The target was a DUF86 domain-containing protein from Methylocystaceae, possibly a single domain of the full protein. Its binding site was a mostly helical surface, with hydrophobic side chains set among charged ones, and the binder was a nanobody.

Target sequence: MRRKTPLAPVGHMLESAVLALSYVEGMSKDDFVADRRTRQAVVMNLLIIGEMAGRLARDHNEFCAKYPDAPWLKMTSMRNRIAHGYFELDLDIVWDTVNYSLPELIAFLEPIHKELLRQDSRC

Starting nanobody: QVQLVESGGGLVQAGDSLRLACAASGITFSRYIMGWFRQAPGKEREYIARIRPSRGVTYYADSVKGRYTISRDNAKNTAYLQMNSLKPEDTANYYCAASLPMFDEPDESSYDYWGQGTQVTVSS

Predicted complex (target, then binder):
């Protein structure tokens, strides 16, 4: 039987990071602050990233331990901040998270996701 | 490999100025929040200044406000701390630190990378 692996959560994180970054393409920070629909779409994708990071930490601790430089705790905390304090979110730090942290996360996860896909296809 | 290397420390007289630099390698510097800390012998480490990549300066400790200026030069991958009107009580080991923005302003425990420190000594 194929065991539950980190493939699906990693894939969801990567997809959500790419989507969130794409949604702000061509925007200034002032555009982002004024665009409620885009803010809500971005925050939803950040929520997904944080939730999947939490699942990886709970269900795939050995996988997370291979990558100690990844901000697993920060991503899990991000999910909790969104879920419990959405109306108090600092939009400046949300903007910085999308524009400065998501490119790093994508670059980190892409090679991992490709390797997980290769492992899965060899079953 | 990430490295933060502080420089510019030394021995100065009260009232003097110094400029500290923190040279970064192994990160995309323009994406990081940069912070400065100091620790005097026998005291807890003090968070003294913070600069965001997009908003600029977001924090100074009351003990240094008006005397210190944090800045950054993304082309040189370097953060700076300009320290003016130095007092003997500013004597400490000074550290720079870097963190990616992730929903919260970083506190002392959430910085990802730290320099080794540079000593500043202010004599009366």
């Amino acid at each position: 039987m194929r065991r539950k692996t980190p493939l699906a959560p990693v894939g969801h994180m990567l997809e959500s990071a790419v989507l969130a970054l794409s949604y702000v393409e061509g925007m200034s920070k002032d555009d982002f602050v004024a665009d409620r629909r885009t803010r809500q779409a971005v925050v939803m994708n950040l929520l997904i990233i944080g939730e999947m990071a939490g699942r990886l930490a709970r269900d795939h601790n050995e996988f997370c331990a291979k990558y100690p430089d990844a901000p697993w705790l920060k991503m899990t905390s991000m999910r909790n901040r969104i879920a419990h304090g959405y109306f108090e979110l600092d939009l400046d730090i949300v903007w910085d998270t999308v524009n400065y942290s998501l490119p790093e996360l994508i670059a980190f996860l892409e090679p991992i996701h490709k390797e997980l896909l290769r492992q899965d296809s060899r079953c | 490999q990430v490295q933060l290397v502080e420089s510019g420390g030394g021995l100065v007289q009260a009232g003097d100025s110094l400029r500290l630099a923190c040279a970064a390698s192994g990160i995309t510097f323009s994406r990081y929040i940069m912070g400065w800390f100091r620790q005097a012998p026998g005291k807890e480490r003090e968070y003294i200044a913070r600069i965001r990549p997009s908003r600029g300066v977001t924090y100074y400790a009351d003990s240094v406000k008006g005397r210190y200026t944090i800045s950054r030069d993304n082309a040189k991958n370097t953060a700076y701390l300009q320290m003016n009107s130095l007092k003997p009580e500013d004597t400490a080991n000074y550290y720079c630190a870097a963190s990616l923005p992730m929903f919260d302003e970083p506190d002392e425990s959430s910085y990802d990378y730290w320099g080794q420190g540079t000593q500043v000594t202010v004599s009366s």

All structures and binding effects described here were computed, not measured. Residues are numbered sequentially along each chain, without an antibody numbering scheme. Mutations always refer to the nanobody, and each step was built on and compared with the current lead, the best design up to that point.

## Step 1: Ser99Thr

Ser99, in CDR3, was hydrogen-bonded to the target's Lys74. With threonine there, predicted binding was improved, and the variant became the current lead. The hydrogen bond persisted and no new contact explained the gain, though the branched side chain may have steadied the loop.

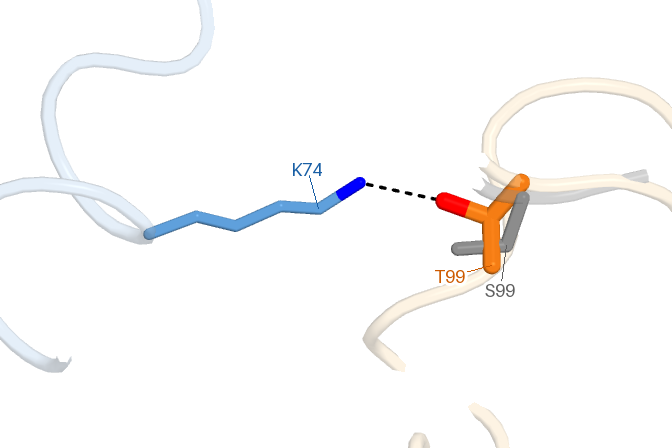
Ser99Thr beside the target's Lys74, with the old side chain in gray, the new one in orange and target residues in blue. The close-ups each come from a single predicted structure, whose polar contacts are dashed; the discussion ignores those that don't recur across predictions.

## Step 2: Leu100Asp

Leu100, also in CDR3, rested against the target's Ser101 and Glu104. Aspartate was predicted to diminish binding sharply and was discarded. No reliable pose emerged, but losing nonpolar contact while putting a negative charge beside a glutamate was a plausible cause.

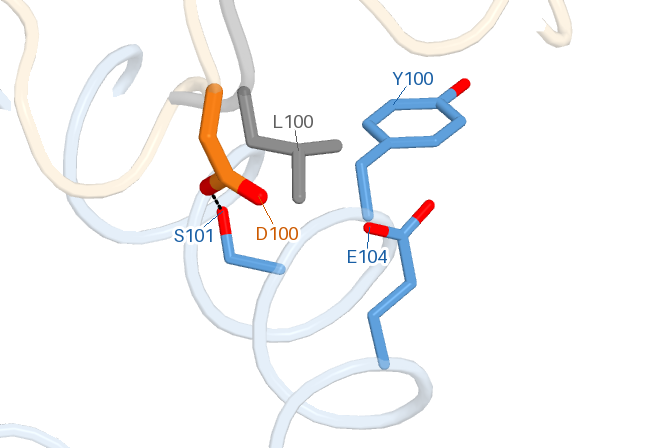
Leu100Asp with the target's Tyr100, Ser101 and Glu104.

## Step 3: Thr99Glu + Leu100Thr

Thr99 held the hydrogen bond to the target's Lys74, while Leu100 contacted its Ser101 and Glu104. The pair came out far behind in the prediction and was dropped. The complex could not be modelled with confidence. Glutamate may have been too long, or threonine too small to replace leucine, and the two effects could not be separated.

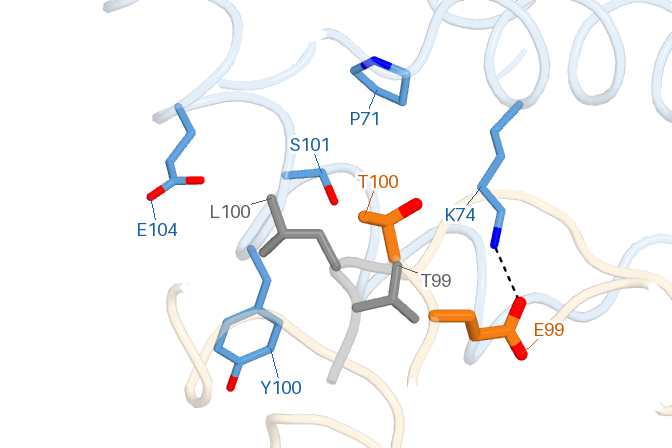
Thr99Glu + Leu100Thr near the target's Pro71, Lys74, Tyr100, Ser101 and Glu104.

## Step 4: Arg55Leu + Asp104Ile

Both original residues formed salt bridges, Arg55 in CDR2 with the target's Asp92 and Asp104 in CDR3 with its Arg81. This variant underperformed in silico, so the current lead stayed. Leu55 still touched Asp92, Ile104 lay against the target's Ser77, and the nanobody's Ser54 gained contact with the target's Tyr100. That packing apparently did not make up for the lost charge pairing.

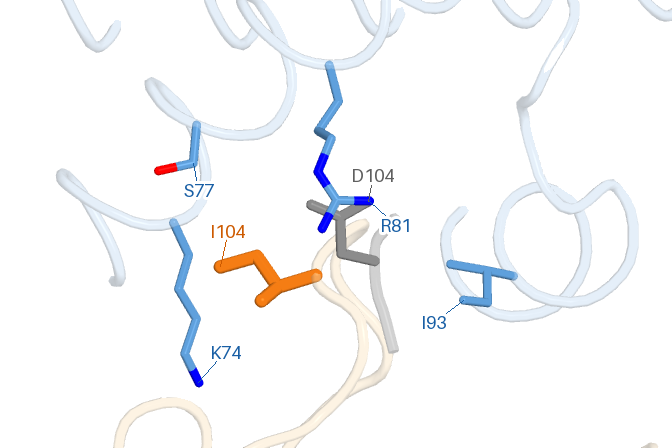
Asp104Ile among the target's Lys74, Ser77, Arg81 and Ile93.

## Step 5: Thr99Arg + Asp104Ile

These mutations replaced the hydrogen-bond partner of the target's Lys74 and the salt-bridge partner of its Arg81. Predicted binding was greatly reduced, and neither was kept. There was no dependable pose to inspect. Since Ile104 had allowed one in step 4, suspicion fell on the bulky, positive Arg99 beside Lys74, although it was never tested alone.

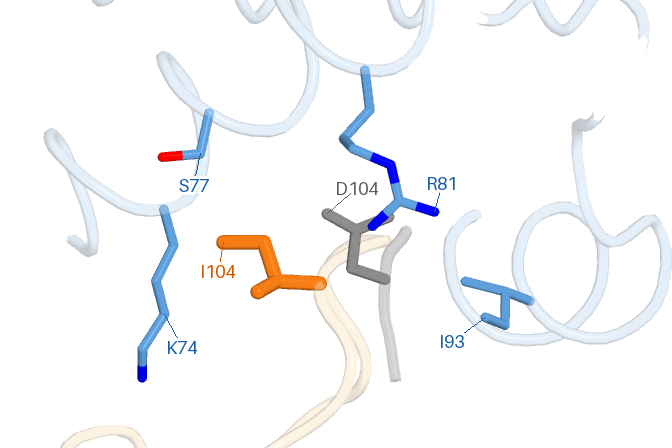
Asp104Ile in this variant, with the target's Lys74, Ser77, Arg81 and Ile93.

## Step 6: Pro101Arg + Ser110Val

Pro101 sat against the target's Asp96 and Tyr100, with a backbone hydrogen bond to its Ser101. Ser110 made a backbone hydrogen bond to the target's Lys74. The double mutant was predicted to bind much worse and was set aside. Its placement was uncertain. Losing proline's rigidity could have disturbed CDR3, but valine may also have contributed.

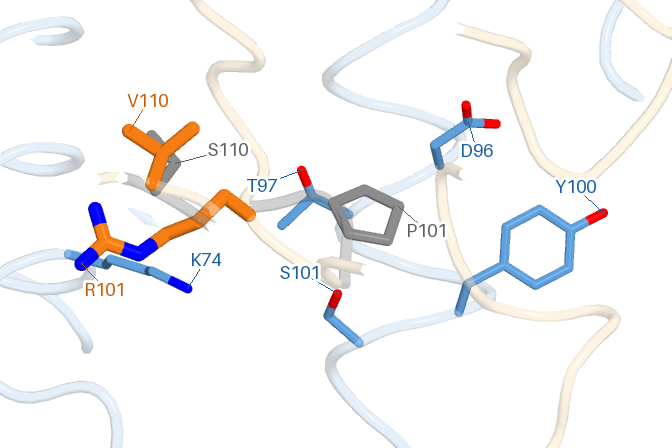
Pro101Arg + Ser110Val laid onto the earlier design's pose, with the target's Lys74, Asp96, Thr97, Tyr100 and Ser101.

## Step 7: Phe103Ser

Phe103 nestled among the target's Leu46, Met78, Arg81, Ile82, Leu89 and Val94, and its backbone bonded to Thr97. With serine, predicted binding was essentially unchanged, and the current lead kept its phenylalanine.

Ser103 only grazed the target's Lys74 and Ser77. The nanobody's Glu105 replaced Asp104 as the salt-bridge partner of Arg81, and Asp104 now touched the target's Ile93. The nanobody's Arg31 lost its salt bridge to the target's Glu104, and Arg55 came near the like-charged Lys29 of the target. These shifts did not explain why giving up so much packing cost so little.

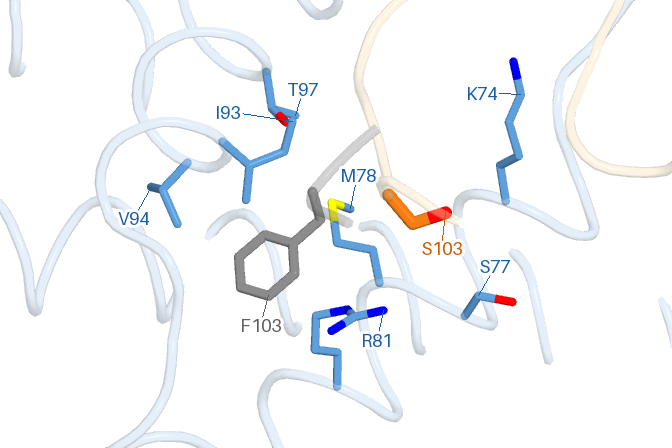
Phe103Ser with the target's Lys74, Ser77, Met78, Arg81, Ile93, Val94 and Thr97.

## Step 8: Met102Phe + Glu105Pro

Met102 contacted the target's Lys74, Met75 and Met78. Glu105 touched its Ile93 but lay close to the similarly charged Asp90. Together the mutations were predicted to boost binding greatly, giving a new current lead.

Phe102 kept methionine's contacts and also reached the target's Pro71 and Ser101, while Pro105 had no lasting contact. The nanobody's Pro101 and Phe103 settled against the target's Thr97, and Asp104 against Ile93. The salt bridges from Arg31 to the target's Glu104 and from Asp104 to its Arg81 were lost. Fuller aromatic packing, relief of repulsion and a stiffer loop could each have helped.

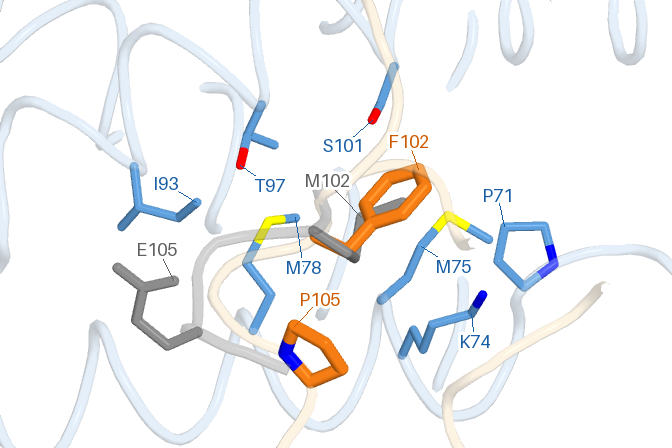
Met102Phe + Glu105Pro with the target's Pro71, Lys74, Met75, Met78, Ile93, Thr97 and Ser101.

## Step 9: Glu108Asp + Ser110Glu

Glu108 had no persistent contact with the target, and Ser110 bonded to its Lys74 through the backbone. The variant came out ahead in the prediction and took over as the current lead.

Asp108 likewise stayed off the target. Glu110 lay along the target's Leu73 and Lys74, hydrogen-bonded to Ser77 and formed a salt bridge with Arg81, which also gained a hydrogen bond from the backbone of the nanobody's Phe102. Restoring an acidic partner for Arg81 seemed the likeliest reason, though the mutations were only tested together.

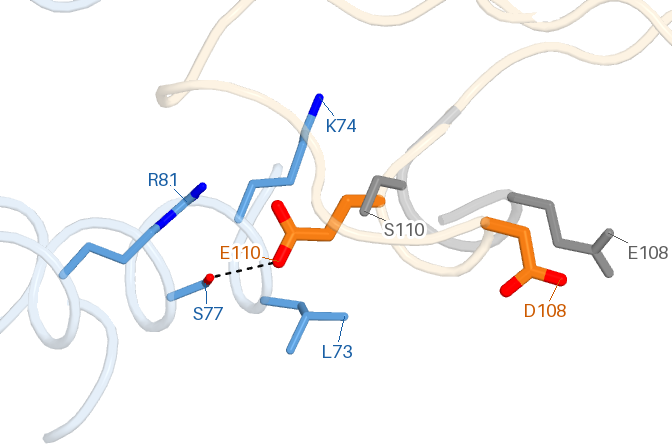
Glu108Asp + Ser110Glu with the target's Leu73, Lys74, Ser77 and Arg81.

## Step 10: Arg31Leu

Arg31, in CDR1, leaned on the target's Tyr100. The leucine variant underperformed badly in silico and was rejected. Leu31 still touched the tyrosine, so the contacts did not account for the drop. Arginine's reach, or a longer-range attraction to the target's Glu104, may have mattered.

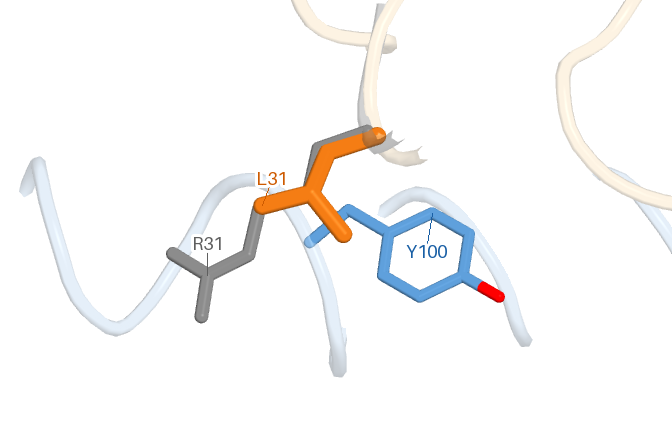
Arg31Leu beside the target's Tyr100.

## Step 11: Leu100Ile

In the current lead, Leu100 lay against the target's Glu104. Its isomer was predicted to bind worse, so leucine stayed. Ile100 merely brushed the target's Lys74, Ser101 and Glu104. Branching closer to the backbone probably spoiled the fit, suggesting that shape mattered as well as hydrophobicity.

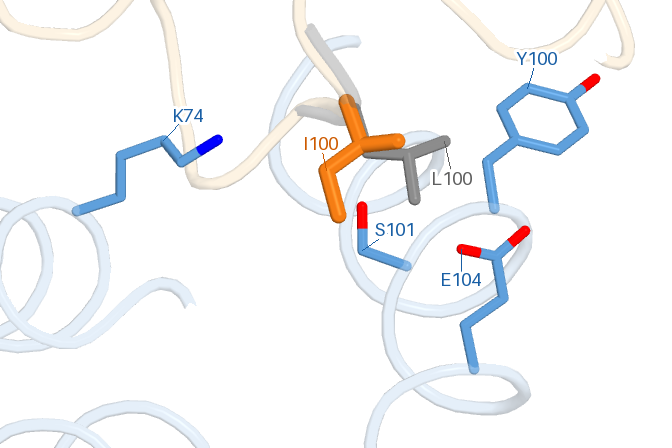
Leu100Ile with the target's Lys74, Tyr100, Ser101 and Glu104.

## Step 12: Val57Ile + Leu100Ile

Val57, in CDR2, made no regular contact with the target, while Leu100 touched its Glu104. Predicted binding was reduced, and the pair was not adopted. Ile57 reached the target's Asp92, Ile100 rested on its Ser101, and the nanobody's Arg55 formed a salt bridge with the target's Asp30. These additions apparently failed to offset the loss of leucine.

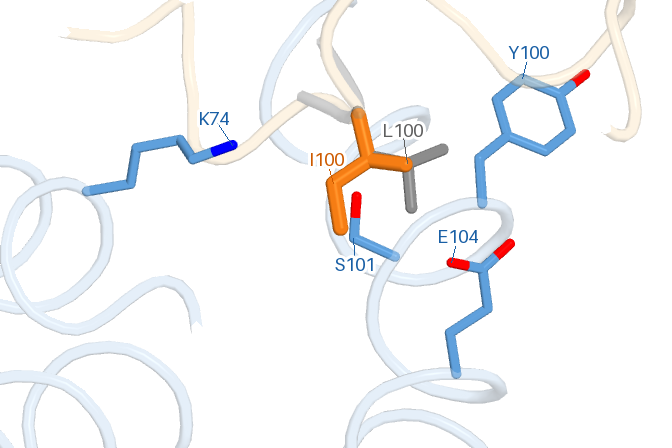
Leu100Ile in this variant, near the target's Lys74, Tyr100, Ser101 and Glu104.

## Step 13: Leu100Ile + Asp104Glu

Leu100 contacted the target's Glu104, and the nanobody's Asp104 touched the target's Ile93 and bonded to Arg81 through its backbone. The combination fell far behind in the prediction and was dropped. Ile100 again made only glancing contact, while the new glutamate kept aspartate's interactions. The loss exceeded that from Leu100Ile alone, implying a cost to the longer acid that the contacts did not reveal.

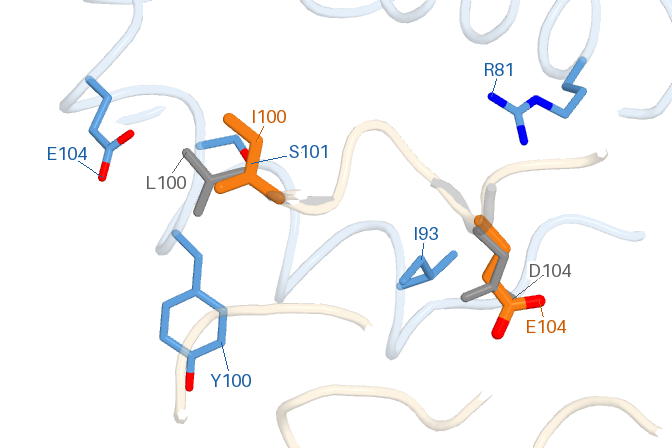
Leu100Ile + Asp104Glu with the target's Arg81, Ile93, Tyr100, Ser101 and Glu104.

## Step 14: Phe102Asn

Phe102 covered the target's Pro71, Lys74, Met75, Met78 and Ser101, with a backbone hydrogen bond to Arg81. Asparagine was predicted to diminish binding severely and was not retained. It kept the Arg81 bond, touched Lys74 and hydrogen-bonded to that lysine's backbone, but lost the remaining packing. The nanobody's Pro101 also lost its backbone bond to the target's Thr97. A small polar group seemed a poor match for this methionine-lined patch.

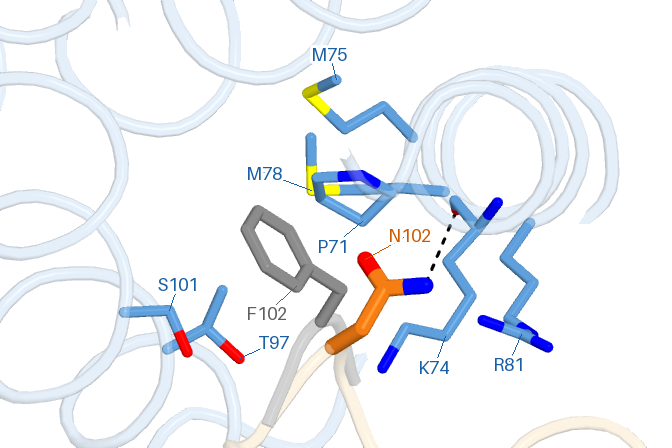
Phe102Asn with the target's Pro71, Lys74, Met75, Met78, Arg81, Thr97 and Ser101.

## Step 15: Arg31Leu + Leu100Ile

Arg31 rested on the target's Tyr100, and Leu100 on its Glu104. Replacing both was predicted to make binding far worse, leaving the current lead in place. The nanobody shifted, with Leu31 just skimming Glu104 and Ile100 skimming the target's Lys74. In CDR2, Arg52 lost the target's Asp90 and Ile93, and Pro53 lost Tyr100. The original pair may have helped hold the nanobody's orientation.

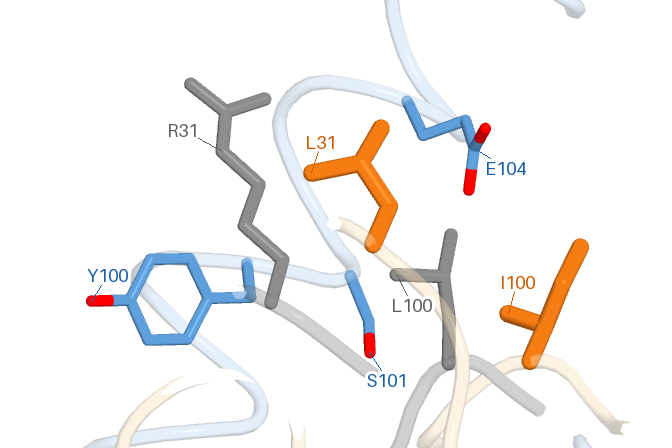
Arg31Leu + Leu100Ile with the target's Tyr100, Ser101 and Glu104.

## What the predictions favored

The best design came from step 9 and carried Ser99Thr + Met102Phe + Glu105Pro + Glu108Asp + Ser110Glu. It was predicted to bind far better than the starting nanobody, with a confidently modelled interface.

Final nanobody: QVQLVESGGGLVQAGDSLRLACAASGITFSRYIMGWFRQAPGKEREYIARIRPSRGVTYYADSVKGRYTISRDNAKNTAYLQMNSLKPEDTANYYCAATLPFFDPPDDSEYDYWGQGTQVTVSS

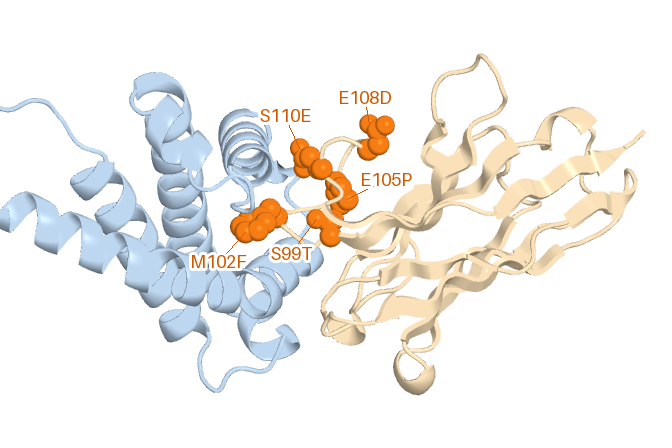
The final complex, with the target in pale blue, the nanobody in pale orange and side chains that differ from the start as orange spheres.

CDR3 carried most of the modelled interface. The predictions favored a large hydrophobic residue at 102, phenylalanine being the best tried, over the target's Met75 and Met78. They also favored leucine at 100 and a small hydroxyl side chain, threonine, at 99 for the target's Lys74. Pro101 and Phe103 supplied packing and backbone hydrogen bonds, although serine was tolerated at 103 in an earlier lead.

Around this core, the preferred design matched the target's charges, pairing Glu110 with Arg81, Asp112 with Lys74 and Arg52 with Asp90. It retained Asp104, had proline at 105 in place of an acid near the target's Asp90, and kept Arg31 and Pro53 against the target's Tyr100.

The predictions argued most directly against asparagine at 102, aspartate or isoleucine at 100, and leucine at 31. Long charged residues at 99, arginine at 101 and replacements for Asp104 also looked unfavorable, but only on the evidence of paired mutations.